Nanobody design against a Streptomyces DUF6286 protein

Our target is a DUF6286 domain-containing protein from Streptomyces.

Target sequence: MEAGAGAGAGAGVAVRAGIDRTSAGLVLRDRAMEVPGVRSARVEVGRRRVRARALAHFRDLDEVRADLDAALHEGIRQLGLARRPALSVRVRRSAKSKG

Starting nanobody, numbered sequentially rather than by an antibody scheme: QVQLVESGGGLVQPGGSLRLSCAASGFSSAGLVIAAMGWFRQAPGQGLEAVAAIIISNGVTYYADSVKGRFTISRDNSKNTLYLQMNSLRAEDTAVYYCAALARRRGGSGDREEYWGQGTLVTVSS

The two are predicted to dock like this:
Amino acid sequence: MEAGAGAGAGAGVAVRAGIDRTSAGLVLRDRAMEVPGVRSARVEVGRRRVRARALAHFRDLDEVRADLDAALHEGIRQLGLARRPALSVRVRRSAKSKG
Amino acid sequence: QVQLVESGGGLVQPGGSLRLSCAASGFSSAGLVIAAMGWFRQAPGQGLEAVAAIIISNGVTYYADSVKGRFTISRDNSKNTLYLQMNSLRAEDTAVYYCAALARRRGGSGDREEYWGQGTLVTVSS
């Protein structure tokens, strides 16, 4: 049996009623990983805020941050979250780990 | 075994040119897909500086401001080799140059892994 809003109580409320915040975070993380230069990303979906943290490689951090911001805003829109959460994006430089 | 091997370094006079090569091997057999490759450099007593990069999926390139117009990154897909053409070399280009790659596991959504070569020395001196 599906968890969350997928129990049918709010059938007309949202297209993605079966997705919980953890699953939304994983979907958005996958979107973040499509941005060129992202080595790793973590996305936490809260009730009013989505927080994204990424390590980037090869590229200017401000450019990566702008691309991440655009990609994650589009992902949030496509997930159809009940309210439009505020998005916070932080990007840090990936450190060289030469062996 | 996954490996990046640089070659093409050497001694050159200011204004000269060099072409660096980086042969990538073992990624496919290790279940890895290269997402990006690039060149970094480190001068004596200095930190590591990103020089140029290429995104494998779309061919988009990035360059440090200090090398724009003088260096060109390119890749030969059929040989899995990355190149850096360095023209109009200057003394400040003297450094050990490292090839690097970001790779992910095939079919996975995990974090990417960094791979590095051993480096090739470029000395620009009159």
């Amino acid at each position: 049996m599906e968890a969350g809003a997928g129990a049918g109580a709010g059938a007309g409320v949202a297209v993605r009623a079966g997705i919980d915040r953890t699953s939304a975070g994983l979907v958005l993380r996958d979107r973040a990983m499509e941005v060129p230069g992202v080595r790793s990303a973590r996305v936490e979906v809260g009730r009013r805020r989505v927080r994204a943290r990424a390590l980037a490689h090869f590229r200017d951090l401000d450019e990566v941050r702008a691309d991440l911001d655009a990609a994650l805003h589009e992902g949030i829109r496509q997930l159809g979250l009940a309210r439009r959460p505020a998005l916070s994006v932080r990007v840090r430089r990936s450190a060289k780990s030469k062996g | 075994q996954v490996q990046l091997v640089e070659s093409g370094g050497g001694l050159v006079q200011p204004g000269g040119s060099l072409r660096l090569s980086c042969a990538a091997s073992g990624f496919s057999s290790a279940g890895l897909v290269i997402a990006a490759m690039g060149w970094f450099r480190q001068a004596p007593g200095q930190g590591l500086e990103a020089v140029a990069a290429i995104i494998i999926s779309n061919g988009v390139t990035y360059y440090a401001d200090s090398v724009k117009g003088r260096f060109t990154i390119s890749r030969d897909n059929s040989k899995n080799t990355l190149y850096l053409q360095m023209n109009s070399l200057r003394a400040e280009d003297t450094a050990v140059y490292y090839c690097a790659a970001l790779a992910r596991r095939r079919g996975g959504s995990g974090d990417r892994e960094e791979y590095w070569g051993q480096g090739t020395l470029v000395t620009v001196s009159s």

Nobody has measured binding here; every structure and outcome we discuss is a computed prediction.

Candidate 1. We begin with three edits to the nanobody: Y62->P in CDR2, and G110->I and D111->G in CDR3. Y62 lies against the target's R59 and hydrogen-bonds to it, and G110 grazes the target's R29 and M33. D111 forms salt bridges with the target's R29 and R42 and rests on S40. The candidate ranks far lower than the starting design, which remains our baseline. It has no reliable placement on the target, so we have no new contacts to inspect. Removing an acid from between arginines could be costly, as could trading an aromatic ring for proline, but we cannot separate these effects.

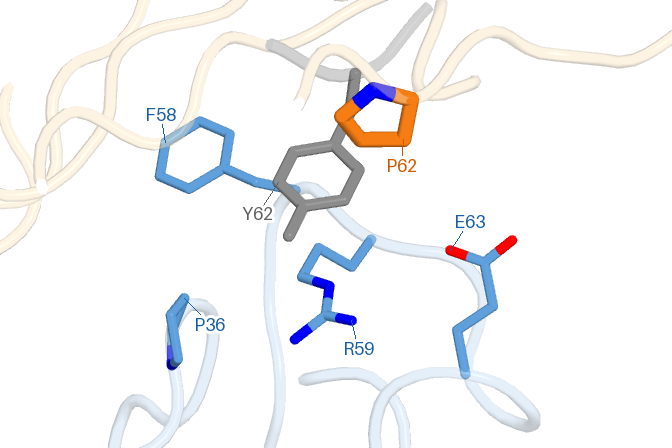
Y62->P near the target's P36, F58, R59 and E63, with the old side chain in gray, the new one in orange and target residues in blue. In every panel, a dashed line is a polar contact in that particular model; a bond that most other predictions lack is treated as absent in the text.

Candidate 2. Next come I55->L and Y62->D in CDR2, with S109->G in CDR3. I55 touches the target's P36, Y62 meets its R59, and S109 makes a backbone hydrogen bond with its R29. This also ranks far lower, and the prediction settles on no clear complex. Aspartate might seem a natural partner for R59, but it lacks tyrosine's reach and flat surface, which may be part of the problem.

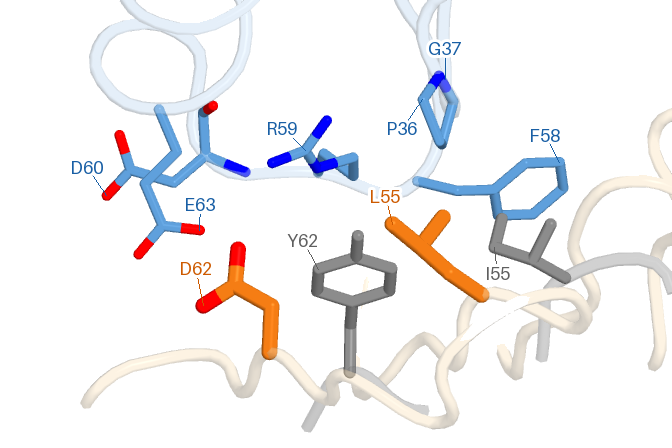
Y62->D and I55->L, with the target's P36, G37, F58 and R59.

Candidate 3. Now take Y62->E with the CDR3 edits L102->S and E114->Y. Y62 is the partner of the target's R59, while L102 nestles against the target's R39, H57 and F58. E114 also touches R39 and H57, with a salt bridge to R39 and a hydrogen bond to the target's S94. The result ranks far lower and gives no trustworthy arrangement. A ring, a hydrophobic side chain and a charge pair are disturbed at once, and any of them could matter.

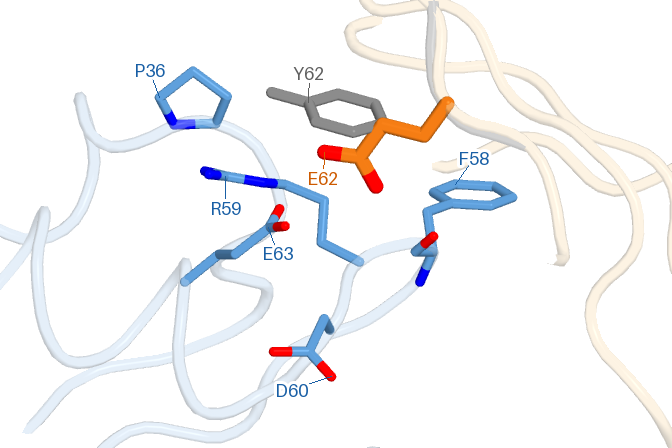
Y62->E laid onto the baseline's pose, beside the target's P36, F58, R59, D60 and E63.

Candidate 4. Here each loop gets an edit: A36->M in CDR1, V60->R in CDR2 and E113->D in CDR3. A36 touches the target's F58, whereas V60 and E113 have no lasting contact. This candidate ranks far higher and becomes the baseline, with all three edits carried forward. M36 now spans the target's P36, F58 and R59, R60 still has no steady partner, and D113 just brushes the target's R39. Elsewhere, the binder's A50 reaches F58, L102 exchanges the target's H57 for G37, R112 trades packing on R39 for a further backbone hydrogen bond to it, and E114 loses its salt bridge. A plausible reading is that long, flexible methionine fills space between two target loops that alanine leaves open, although this combination does not isolate its contribution.

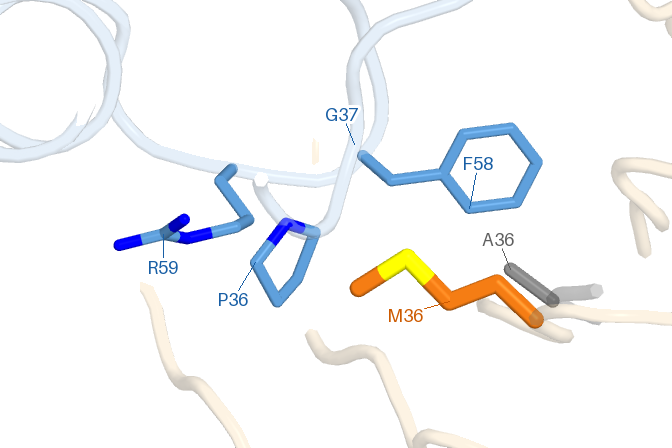
A36->M with the target's P36, G37, F58 and R59.

Candidate 5. The edits are A30->L and M36->N in CDR1, plus R112->G in CDR3. A30 has no steady contact, and M36 covers the target's P36, F58 and R59. R112 lies against the target's M33, hydrogen-bonds to the backbone of M33 and V38, and pairs backbone to backbone with the target's strand at R39. Against the new baseline this ranks far lower, with no dependable pose. Asparagine is shorter and more polar than methionine, and glycine removes the arginine side chain while probably loosening the loop, so both are suspects.

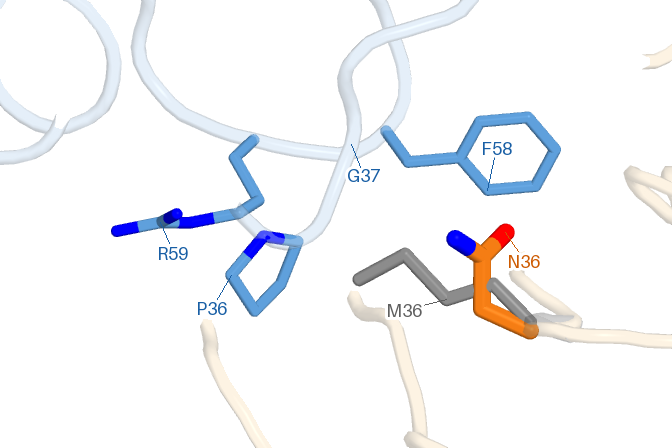
M36->N laid onto the baseline's pose, among the target's P36, G37, F58 and R59.

Candidate 6. Consider A35->P and M36->D in CDR1, again with R112->G. A35 makes no regular contact, M36 sits by the target's F58, and R112 holds the target's M33, V38 and R39. The ranking is far lower, and the binder's position is unresolved. Placing a charge against an aromatic ring is likely unfavorable, though the proline and glycine could also upset the backbone.

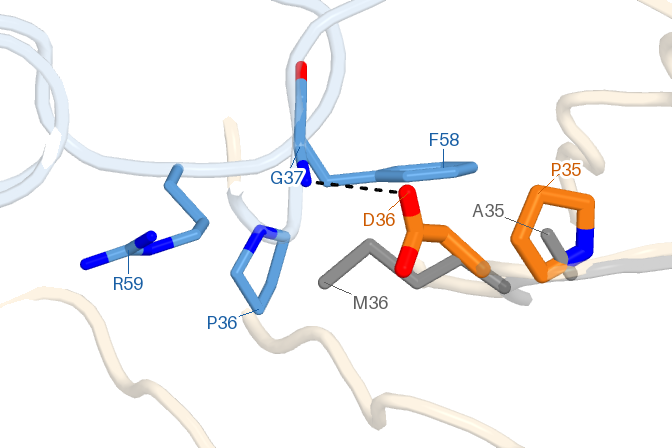
M36->D and A35->P beside the target's P36, G37, F58 and R59.

Candidate 7. A30->S is a single edit, at a CDR1 position with no consistent target contact. It ranks about level with the baseline, so alanine stays. Serine finds no partner either, which suggests that a small added hydroxyl matters little here.

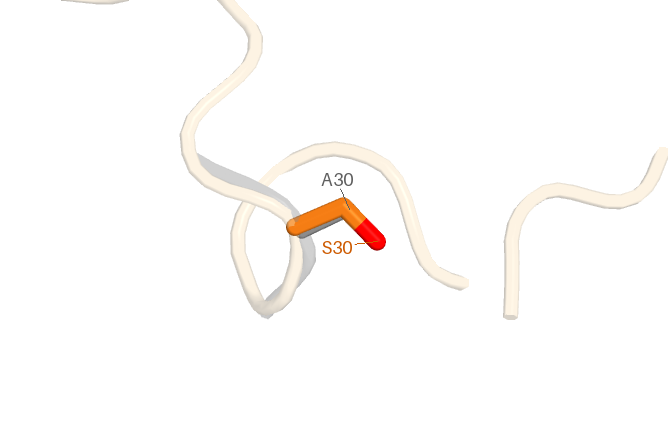
A30->S, with no target residue near enough to draw.

Candidate 8. Now we see E114->Y alone. In the baseline, this CDR3 glutamate lies against the target's R39, H57 and F58 and hydrogen-bonds to H57 and S94. The one edit is enough to rank far lower. The nanobody takes a different pose, in which Y114 touches F58 and hydrogen-bonds to the backbone of the target's G37. Glutamate's carboxylate seems to suit the polar spot at H57 and S94, where a bulky, neutral ring probably cannot fit in the same way.

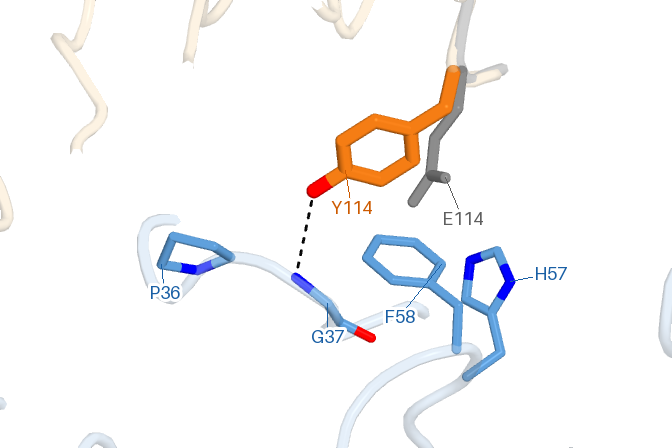
E114->Y, with the old binder laid onto the new pose, near the target's P36, G37, H57 and F58.

Candidate 9. This one joins I34->V in CDR1 to M36->D and R112->G. I34 has no stable contact, M36 meets the target's P36, F58 and R59, and R112 meets its M33, V38 and R39. It ranks far lower, and no convincing complex emerges. Since candidate 6 shares M36->D and R112->G, that pair is a likelier cause than the mild change at 34.

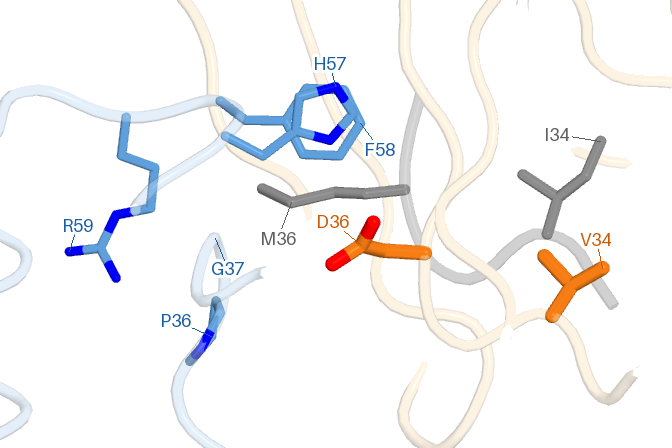
M36->D and I34->V with the target's P36, G37, H57, F58 and R59.

Candidate 10. We turn to A53->R and Y62->D in CDR2, with L102->V in CDR3. On the target, A53 touches F58, Y62 now rests on P36 and R59, and L102 contacts G37, R39 and F58. The combination ranks far lower and cannot be placed with confidence. Arginine may crowd F58 where alanine fits neatly, valine may fall short of leucine's reach, and the tyrosine ring is gone as well.

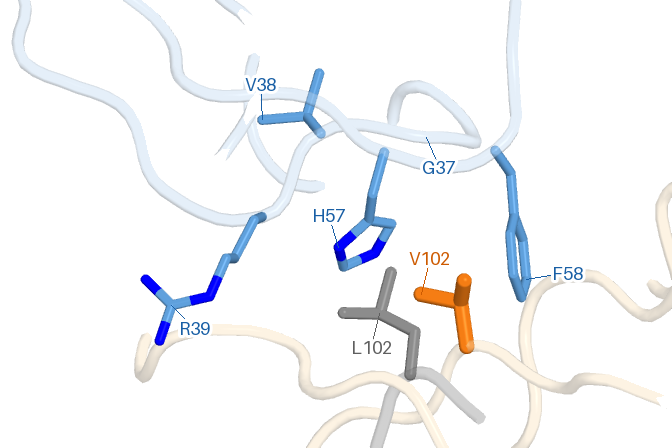
L102->V beside the target's G37, V38, R39, H57 and F58.

Candidate 11. Next are M36->W, R112->A and E114->M. M36 lies between the target's P36 and F58, R112 bonds to the target's backbone, and E114 bonds to its H57 and S94. Together the edits rank far lower, leaving the pose uncertain. Tryptophan keeps position 36 hydrophobic but may be too bulky, while the other edits remove side chains that make hydrogen bonds.

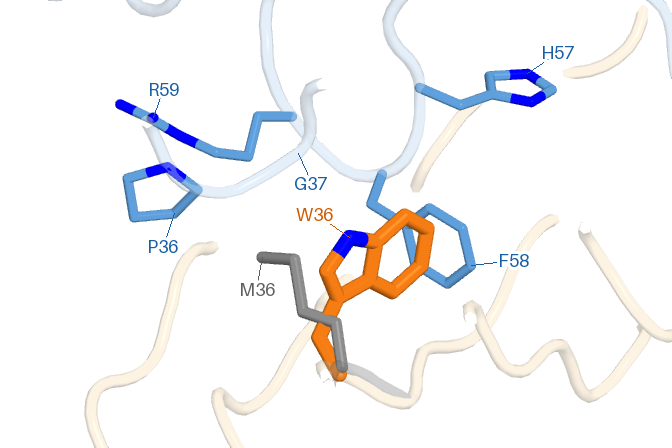
M36->W laid onto the baseline's pose, with the target's P36, G37, H57, F58 and R59.

Candidate 12. Here is I55->L alone, at the CDR2 position that touches the target's P36. It ranks higher, and L55 joins the baseline. Leucine touches the same proline, so the contacts do not explain the gain; moving the side chain's branch point may simply give a better fit. This edit also appears in candidate 2, whose drop now looks more attributable to its other edits, although the background differs.

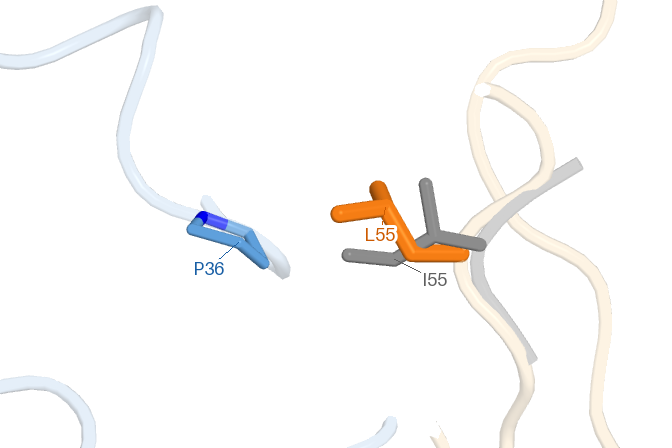
I55->L next to the target's P36.

Candidate 13. A101->G, L102->F and D113->N all fall in CDR3. A101 skims the target's F58, L102 sits against its G37, R39 and F58, and D113 lightly touches R39. This candidate ranks far lower. G101 has no steady contact, F102 meets the target's H57 and F58 but leaves G37 and R39, and N113 only grazes R39 and H57. The binder's M36, F40 and L55 lose the target's R59, H57 and P36, respectively, and its D65 comes near the like-charged target residue E63. The larger ring may be nudging the whole interface out of register, though its effect is not isolated.

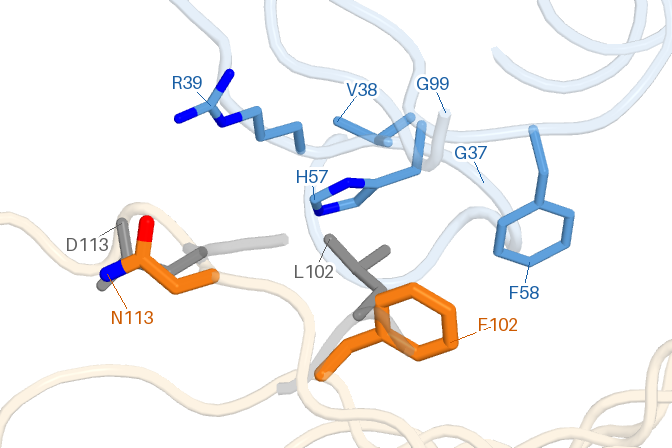
L102->F and D113->N with the target's G37, V38, R39, H57 and F58.

Candidate 14. Staying in CDR3, we have D111->E, D113->L and E114->T. On the target, D111 bridges R29 and R42, D113 brushes R39, and E114 touches R39, H57 and F58 while bonding to H57 and S94. The candidate ranks lower. E111 still rests on the target's S40, but pairs with R39 in place of R29 and R42, and L113 has no lasting contact. T114 keeps H57 and F58 but loses R39 and S94, and the framework's W116 comes off H57. Length may matter at both sites, with the longer acid finding a different partner and threonine too short to reach S94.

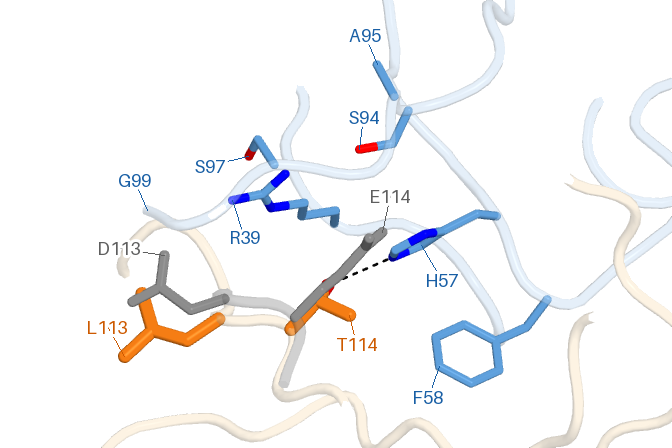
E114->T and D113->L near the target's R39, H57, F58 and S94.

Candidate 15. These edits are G38->N in CDR1, A53->R in CDR2 and R112->Y in CDR3. G38 just reaches the target's F58, A53 rests against it, and R112 engages the target's M33, V38 and R39. We get a far lower ranking and no credible placement. Enlarging small residues beside F58 plausibly takes away the room its ring needs, and replacing the arginine at 112 may add to the cost.

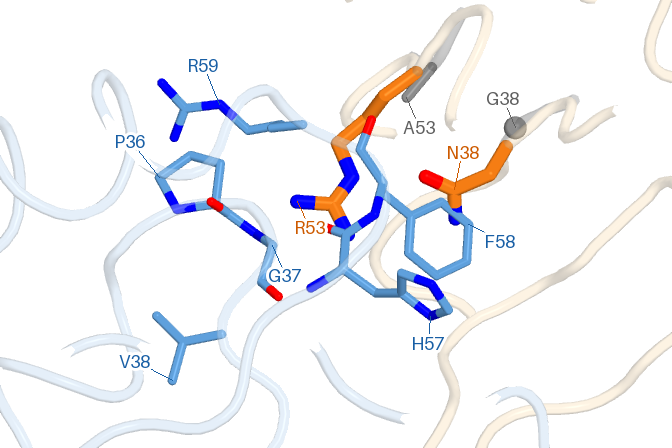
A53->R and G38->N laid onto the baseline's pose, by the target's P36, G37, H57, F58 and R59.

Candidate 16. R112->L changes only the CDR3 arginine that lies on the target's M33 and bonds to the backbone at M33, V38 and R39. It ranks lower, so arginine stays. Leucine keeps the backbone bonds with R39 and packs against it, but loses M33 and V38. Nearby, the binder's L102 shifts from the target's G37 to H57, and E114 gives up F58 while regaining its salt bridge to R39. Backbone pairing thus survives the edit, and the cost probably comes from losing arginine's long reach and its hydrogen-bond donors.

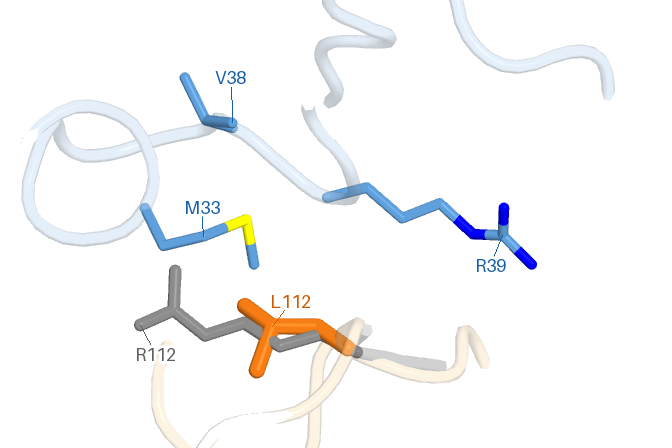
R112->L with the target's M33, V38 and R39.

The best design overall is candidate 12, which carries A36->M, I55->L, V60->R and E113->D. It ranks far higher than the start, and its interface is predicted with confidence.

Final sequence: QVQLVESGGGLVQPGGSLRLSCAASGFSSAGLVIAMMGWFRQAPGQGLEAVAAILISNGRTYYADSVKGRFTISRDNSKNTLYLQMNSLRAEDTAVYYCAALARRRGGSGDRDEYWGQGTLVTVSS

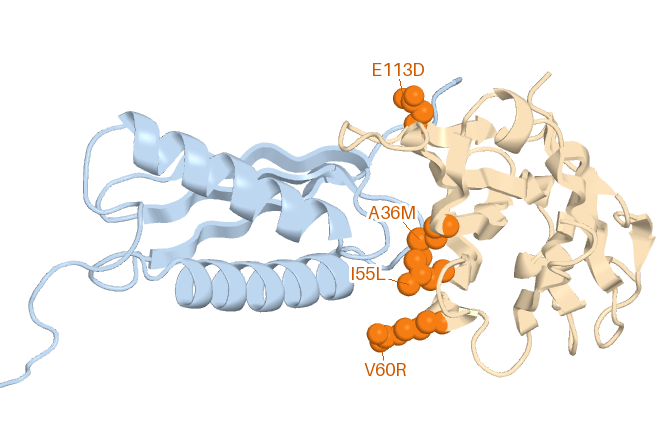
The whole final complex, with the target in pale blue, the binder in pale orange and the side chains that differ from the start as orange spheres.

So what does this target want? The predictions favor a close-fitting, hydrophobic cradle for its F58, built from the binder's M36, F40 and L102, with small residues at 38, 50, 53 and 100 leaving room for the ring. Beside it, they favor leucine over isoleucine at 55, against the target's P36, and the best design keeps tyrosine at 62, against P36 and R59.

Around that core, they favor polar CDR3 side chains with suitable reach: arginine at 112 for the target's backbone at M33 and V38, glutamate at 114 for its H57 and S94, and aspartate at 111 for its R29 and R42. Single edits support the choices at 55, 112 and 114, while the rest are inferred from combined edits or contacts alone. The framework's L48, Y98 and W116 touch the target's K96 but remain untested.

The predictions disfavor tyrosine at 114 and leucine at 112. More tentatively, they argue against bulky residues crowding F58, short polar residues at 36, and giving up the ring at 62, even for an acid that looks complementary to the target's R59.